Side-chain swaps in a minibinder against a Leucobacter YbaB/EbfC protein

The target is a YbaB/EbfC DNA-binding family protein from Leucobacter, possibly just one domain of it. The site is a mostly helical, arginine-rich surface, and the binder is a 73-residue miniprotein that meets it with its first and fourth helices. Nothing here has been made or assayed, so all structures and binding effects are predictions.

Target sequence: MDLKFSFGGASPDHGHEARGRGDAPSGIPLPFSTVPPRSTSGVLEVRVRRSADGVTASAVTGDGVVYCDAEAPVRGEGSAALARAVRSAASRAVAALEGPLADSVTGLVLGLDGEESAVLDEFGIVADADAEQAAAVDEGLQRRIGVAAGTPIRFER

Starting binder: GGTLTFETKDEERKGIVALDILEQVIERQGVLTYEVFASLVENDPYMAVLRPFSFEEVLAAVRRRLAEFRRAN

Predicted structure:
Amino acid sequence: MDLKFSFGGASPDHGHEARGRGDAPSGIPLPFSTVPPRSTSGVLEVRVRRSADGVTASAVTGDGVVYCDAEAPVRGEGSAALARAVRSAASRAVAALEGPLADSVTGLVLGLDGEESAVLDEFGIVADADAEQAAAVDEGLQRRIGVAAGTPIRFER
Amino acid sequence: GGTLTFETKDEERKGIVALDILEQVIERQGVLTYEVFASLVENDPYMAVLRPFSFEEVLAAVRRRLAEFRRAN
């Protein structure tokens, strides 16, 4: 079932399936009416994390398949600069998903080294940092990053 | 004025990225000129979804989004 198929757009760190080369020419032909399987977990999250120069947003399934990621630099200081980077990275990661996958996002996860509440406040969202679900995407954030309103937001510990 | 309508959800999501790029141009440079806009549309893959719109329509949309986000200014 897990034959080589290119989720290239959805798996930005994929080193050509490496080794080998998921070498389709010498490999077994896929059944052609068969669509490559989606993750069976039912979970697809957009995770935004600090990186060395900014933030990285990744679309990741509950069982660990990375469909895509995107980066954005943080330009300036303070929560407003970080929020702009989060907006840029998250919107790019969502735009890289194919339409059915983008409609299937089940969570937004923020790992911003303690700045998560301040970033959400820049988007006008009040968060409870102690709760398992800290907040939910509202219509304003949906217009900024393309994740559906109502989607749970949690903080990465 | 201020709202762009895209034909598909995929185009709309790319449009969100494109408008974010233009917001950041205005935030850094104080202005968005037609020459900068036209160069971005020609050279940036996210910007291609804006091709059906006039510069005036796009500029109105970017200004509306900046006004909605001004709490961070």
């Amino acid at each position: 079932m897990d034959l080589k198929f290119s989720f290239g757009g959805a798996s930005p760190d994929h080193g050509h399936e490496a080794r080998g080369r998921g070498d389709a020419p010498s490999g077994i032909p896929l059944p052609f009416s068969t669509v490559p399987p989606r993750s069976t977990s039912g979970v697809l999250e957009v995770r935004v994390r600090r990186s060395a120069d900014g933030v990285t947003a990744s679309a990741v399934t509950g069982d660990g398949v990375v469909y895509c990621d995107a980066e954005a630099p943080v330009r300036g200081e303070g929560s407003a600069a970080l929020a702009r980077a989060v907006r840029s990275a998250a919107s790019r990661a969502v735009a890289a998903l194919e339409g059915p996958l983008a409609d299937s996002v089940t969570g937004l996860v923020l790992g911003l080294d303690g700045e998560e509440s301040a970033v959400l406040d820049e988007f006008g969202i009040v968060a409870d940092a102690d709760a398992e679900q800290a907040a939910a995407v509202d219509e304003g954030l949906q217009r900024r990053i393309g994740v559906a309103a109502g989607t749970p937001i949690r903080f990465e510990r | 004025g201020g709202t762009l309508t895209f034909e598909t959800k995929d185009e709309e999501r790319k449009g969100i990225v494109a408008l974010d790029i233009l917001e950041q141009v205005i935030e850094r440079q104080g202005v968005l000129t037609y020459e900068v806009f036209a160069s971005l549309v020609e050279n940036d893959p996210y910007m291609a979804v804006l091709r059906p719109f006039s510069f005036e329509e796009v500029l109105a949309a970017v200004r509306r989004r900046l006004a909605e986000f001004r709490r961070a200014n």

Each design is built from, and compared with, the best one so far, which I call the parent sequence. Swaps are always in the binder.

The first swap is R65→E in helix 4, where the arginine makes backbone hydrogen bonds with target R143 and R144 but sits near R144's positive charge. Evaluated for its predicted effect on binding, it gets a favorable call. E65 forms salt bridges with both arginines and keeps the backbone bond to R144, so repulsion has probably become attraction. This becomes the parent sequence.

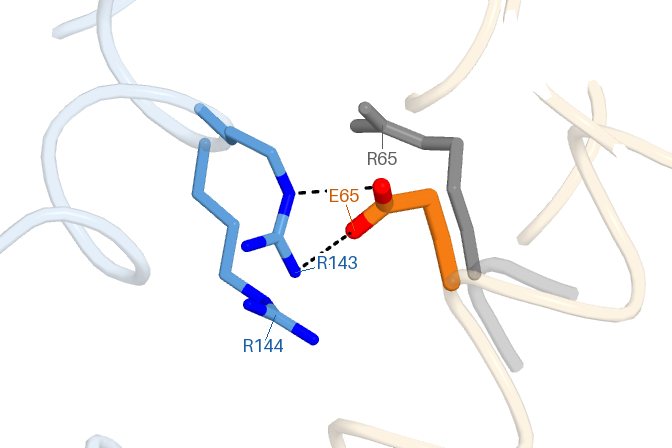
R65→E beside target R143 and R144, with the old side chain gray, the new one orange and target residues blue. These views use one predicted model apiece and draw its polar contacts as dashes; some don't hold up in repeat predictions, and the text doesn't count them.

Next, K9→H and V17→E come together in helix 1. K9 pairs with target D103, while V17 rests against target S91 and R92. The predicted consequence is greatly weakened binding. The binder cannot be placed reliably, so there are no new contacts to read, and either swap could be responsible.

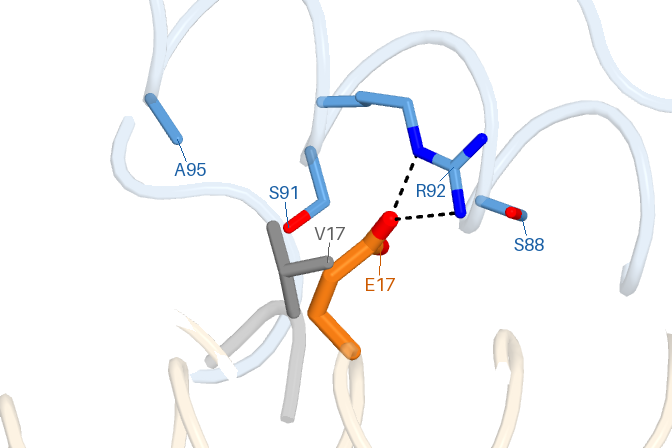
V17→E with target S88, S91, R92 and A95.

I16→N changes a helix 1 residue that nestles against target R143, R144 and I145. Here modelled binding worsens sharply. N16 hydrogen-bonds to the backbone of R143, but the packing is gone. Apparently one polar contact cannot replace a hydrophobic side chain lying against I145 and the nonpolar stems of the arginines.

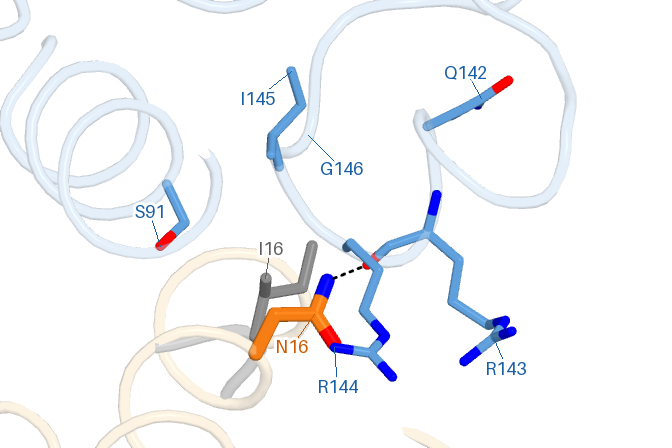
I16→N with target S91 and Q142 through G146.

Now V17→E is tried alone, replacing the valine against target S91 and R92. Judged against the parent sequence, the computed effect is a large reduction in binding, again without a dependable binding mode. This swap is therefore sufficient to do the damage without K9→H. Despite the nearby arginine, the spot probably needs a compact nonpolar group and shields a carboxylate from water too much.

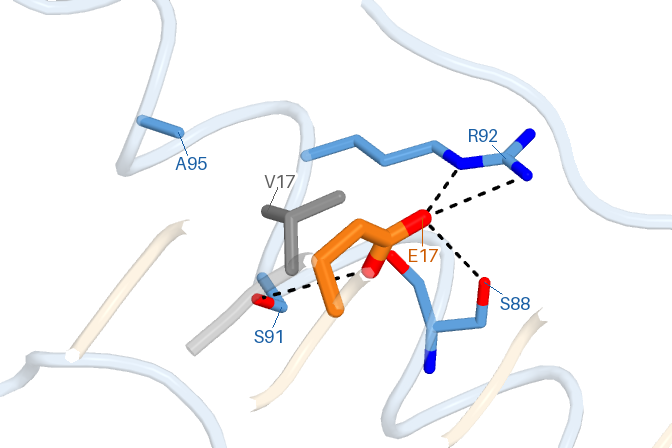
V17→E alone, with target S88, S91, R92 and A95.

R13→I replaces a helix 1 arginine that lies across target A95 and A102 and forms a salt bridge with D103. The call on predicted binding is strongly unfavorable. I13 touches target V94 and A95 but reaches neither A102 nor D103. Arginine likely suits this place because it offers both a long stem for packing and a charged tip.

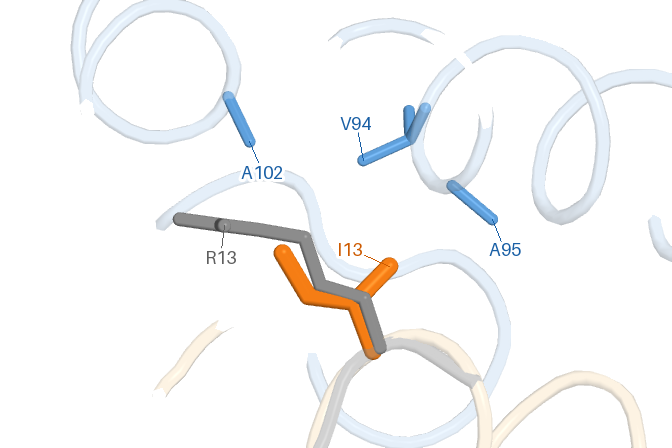
R13→I with target V94, A95 and A102, the old binder overlaid on the new pose.

E23→R and E65→K reverse the charges of helix 1's E23, paired with target R87, and helix 4's E65, paired with target R143 and R144. The expected consequence is much weaker binding. No trustworthy complex emerges. Pointing positive side chains at an arginine cluster is the likely cause, though the two contributions cannot be separated.

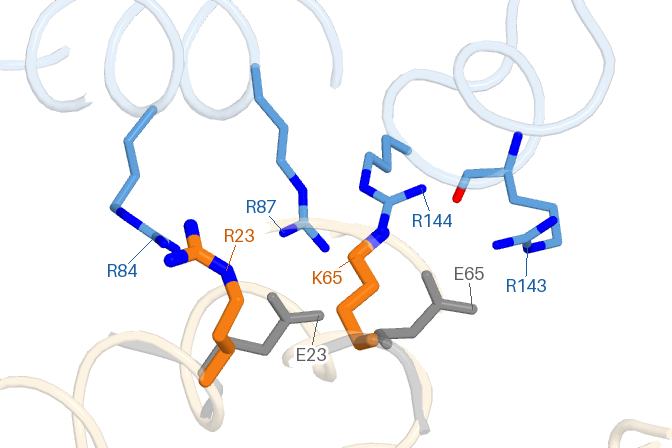
E23→R and E65→K with target R84, R87, R143 and R144, the variant overlaid on the earlier design's pose.

D10→F and Q24→Y put aromatics into helix 1, where D10 hydrogen-bonds to the backbone of target G99 and Q24 to target R75 and S88. Predicted binding worsens greatly. F10 finds no lasting partner, and Y24 leans on target R75 and R84 without the old hydrogen bonds. Lost bonds or added bulk, at either position, could explain it.

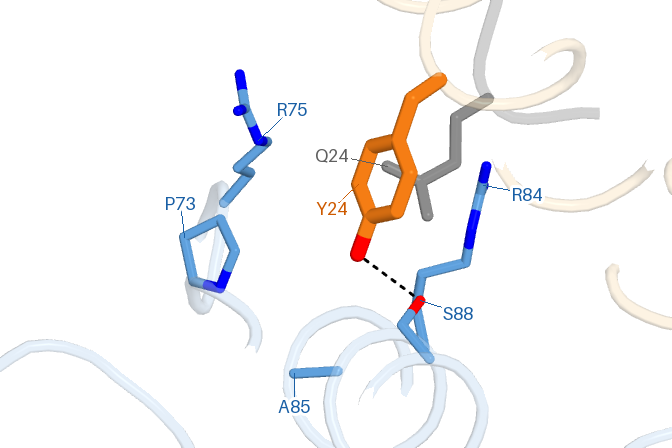
Q24→Y with target P73, R75, R84, A85 and S88.

Then come R28→W and F69→E. R28, in helix 1, touches the like-charged target R75, and F69, in helix 4, sits against target F123 and R144. Relative to the parent sequence, modelled binding drops a long way. W28 still touches R75, while E69 trades its packing for a salt bridge with target R87. I suspect the lost aromatic contact, but neither swap is isolated.

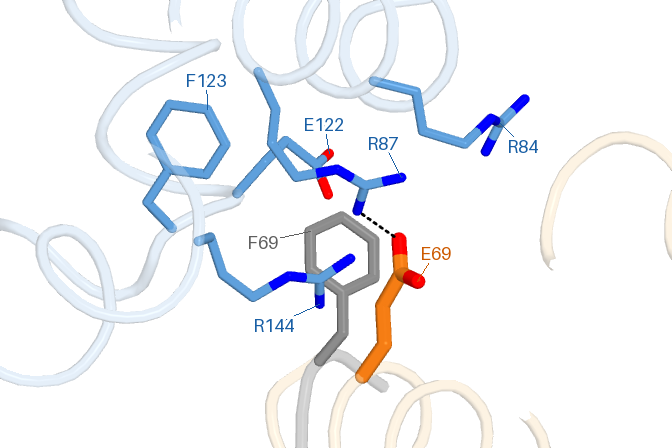
F69→E with target R84, R87, E122, F123 and R144.

D10→A and Q24→E return to the residues that hydrogen-bond with target G99 and with target R75 and S88, respectively. The call on computed binding is neutral, and the parent sequence stays. A10 has no steady contact, E24 only grazes target R75 and R84, and binder D20 gains a salt bridge with R84. Those hydrogen bonds look dispensable, which suggests that bulk was the trouble with the aromatic pair.

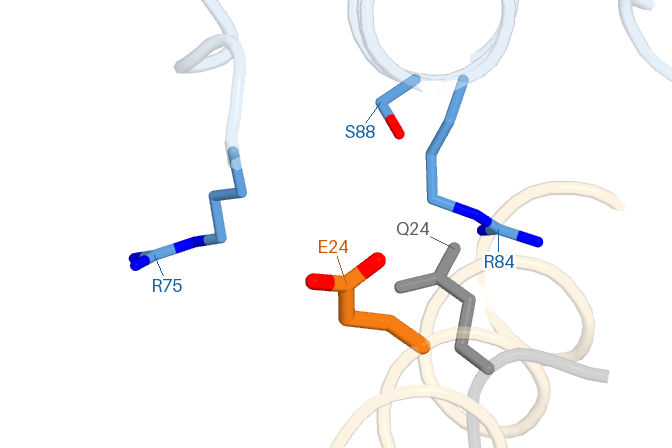
Q24→E with target R75, R84 and S88.

T3→L and E7→P alter the binder's opening loop, where neither residue has steady contact with the target. The predicted consequence is strengthened binding, and both carry forward. L3 and P7 also stay clear of the target. Elsewhere, binder D20 and E23 gain salt bridges with target R84, while K9 loses its bridge with target D103. Proline might stiffen the loop, but no direct contact explains the gain.

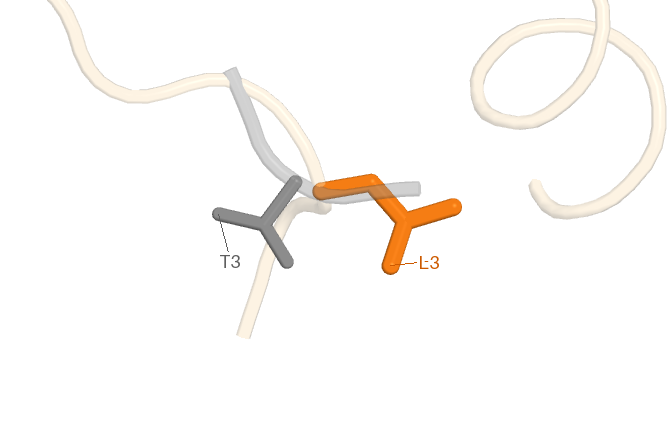
T3→L, with no target residue close enough to draw.

V17→Q and Q24→D both fall in helix 1. V17 lies against target S91 and R92, and Q24 now touches target R84 and hydrogen-bonds to S88. Expected binding worsens severely. The binder finds no convincing position. That fits the idea that position 17 dislikes longer polar side chains, charged or not, although D24 may contribute.

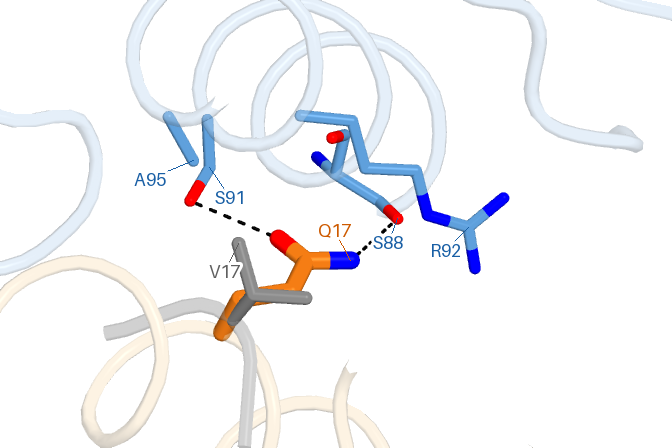
V17→Q with target S88, S91, R92 and A95.

E65→D and F69→Y are conservative swaps in helix 4, where E65 pairs with target R143 and R144 and F69 contacts target F123 and R144. Against the parent sequence, the predicted effect on binding is an improvement, and both are kept. D65 now bridges target R87 and R144, retaining the backbone bond to R144, while Y69 preserves the ring's packing. The shorter acid may fit better between these arginines, but the credit belongs to the pair.

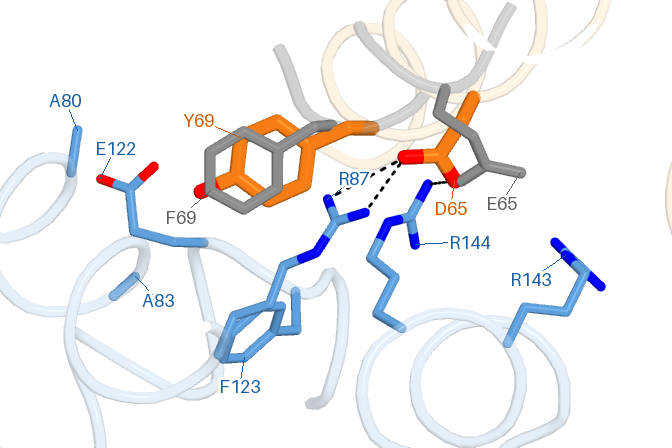
E65→D and F69→Y with target A80, A83, R87, E122, F123, R143 and R144.

E27→K and R28→E exchange neighboring charges in helix 1. E27 pairs with target R84, while R28 sits by target R75. The call on modelled binding is unfavorable. E28 does form a salt bridge with R75, but K27 puts a positive charge beside R84, and binder D20, E23 and Q24 all lose contact with that arginine. The network around R84 seems worth more than the new pair.

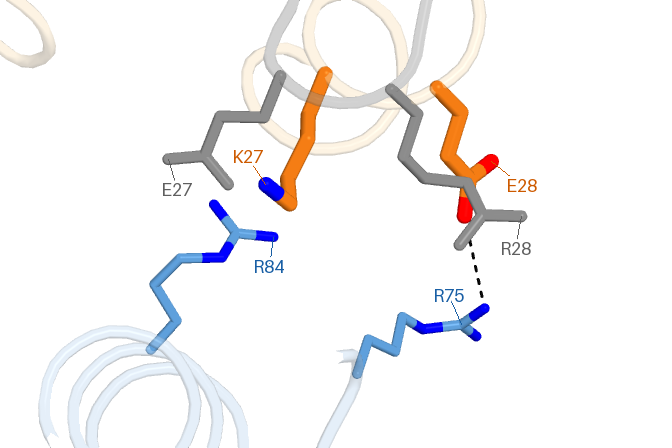
E27→K and R28→E with target R75 and R84.

E23→D shortens the acid bridging target R84 and R87, and D65→Y replaces the one bridging target R87 and R144. The computed consequence is greatly weakened binding. The binder shifts, D23 pairs only with R87, and Y65 hydrogen-bonds to R87 and touches R144 but supplies no charge. Shorter reach, lost charge and added bulk could all contribute.

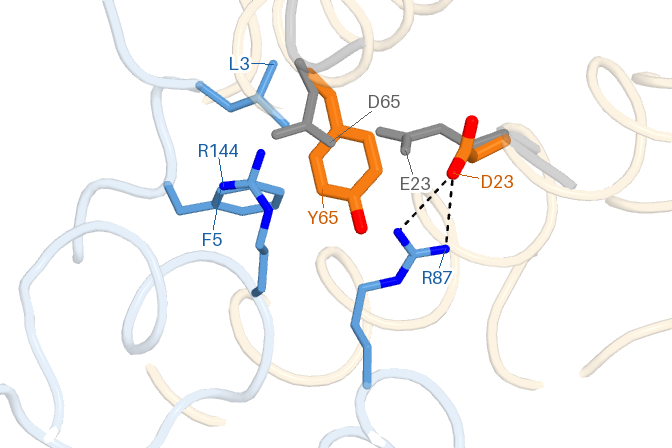
E23→D and D65→Y with target L3, F5, R87 and R144, the old binder overlaid on the new pose.

I21→S changes a helix 1 residue that only brushes target R92. Predicted binding worsens markedly. S21 gains a hydrogen bond to R92, yet binder D20, E23 and Q24 let go of target R84. The slight original contact hardly explains so large a loss, so perhaps isoleucine supports the binder's own fold or the seating of this helix.

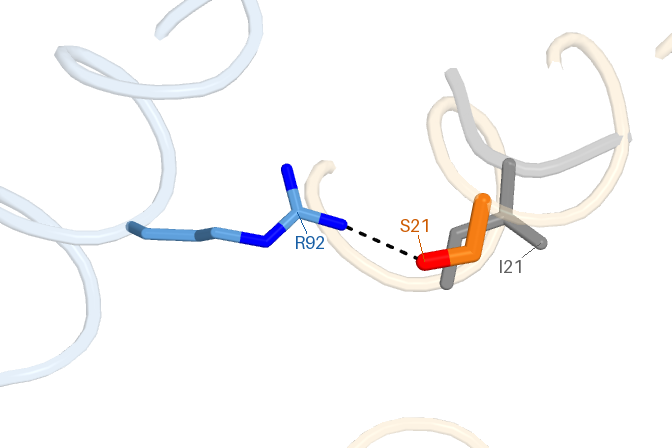
I21→S with target R92.

D10→T and E27→Q remove two helix 1 acids, one bonded to the backbone of target G99 and the other paired with target R84. Compared with the parent sequence, the expected effect is reduced binding. T10 scarcely reaches G99, Q27 touches R84 without a salt bridge, and binder D20, E23 and Q24 again lose R84. Since alanine at position 10 was tolerated in an earlier pair, the lost charge at 27 is the likelier cause.

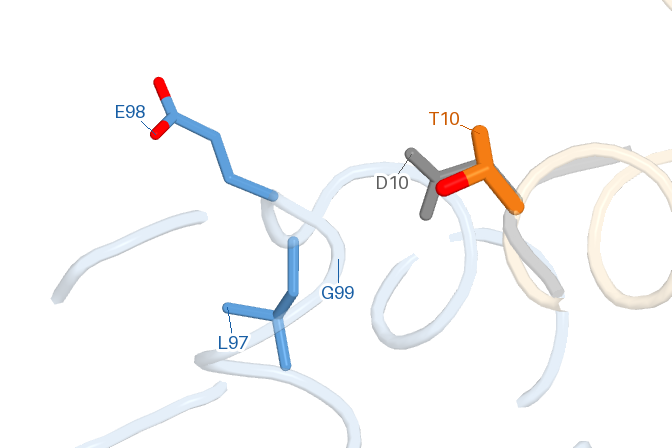
D10→T with target L97, E98 and G99.

The best design overall carries T3→L, E7→P, R65→D and F69→Y relative to the start. It is predicted to bind far better, with a confidently modelled interface.

Final binder: GGLLTFPTKDEERKGIVALDILEQVIERQGVLTYEVFASLVENDPYMAVLRPFSFEEVLAAVRRDLAEYRRAN

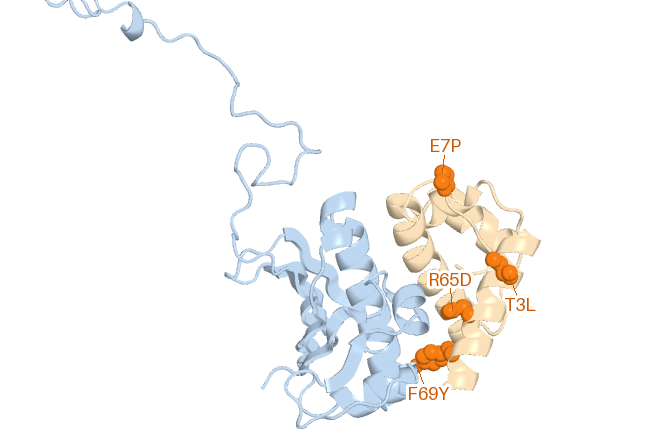
The final complex, with the target pale blue, the binder pale orange and side chains that differ from the start as orange spheres.

For this target, the predictions favor acids facing the arginines, with nonpolar packing alongside. On the binder, D20, E23 and E27 gather around target R84, the first two also reaching R87, and an acid at 65 engages target R144 and a neighboring arginine. D20 is never varied, so its role rests on contacts alone. The packing calls for hydrophobic side chains at 16 and 21, a compact one at 17, and probably an aromatic at 69 against target F123. Position 13 favors arginine, which reaches target D103. Positions 10 and 24 appear to allow some modest changes, and the loop swaps help together for unclear reasons.

The predictions argue against positive charges facing target R84, R87 or R144, and against aromatics at 10 and 24 together. Above all, they discourage polar replacements at 16, 17 and 21, even when these offer a new hydrogen bond or seem to match a nearby charge.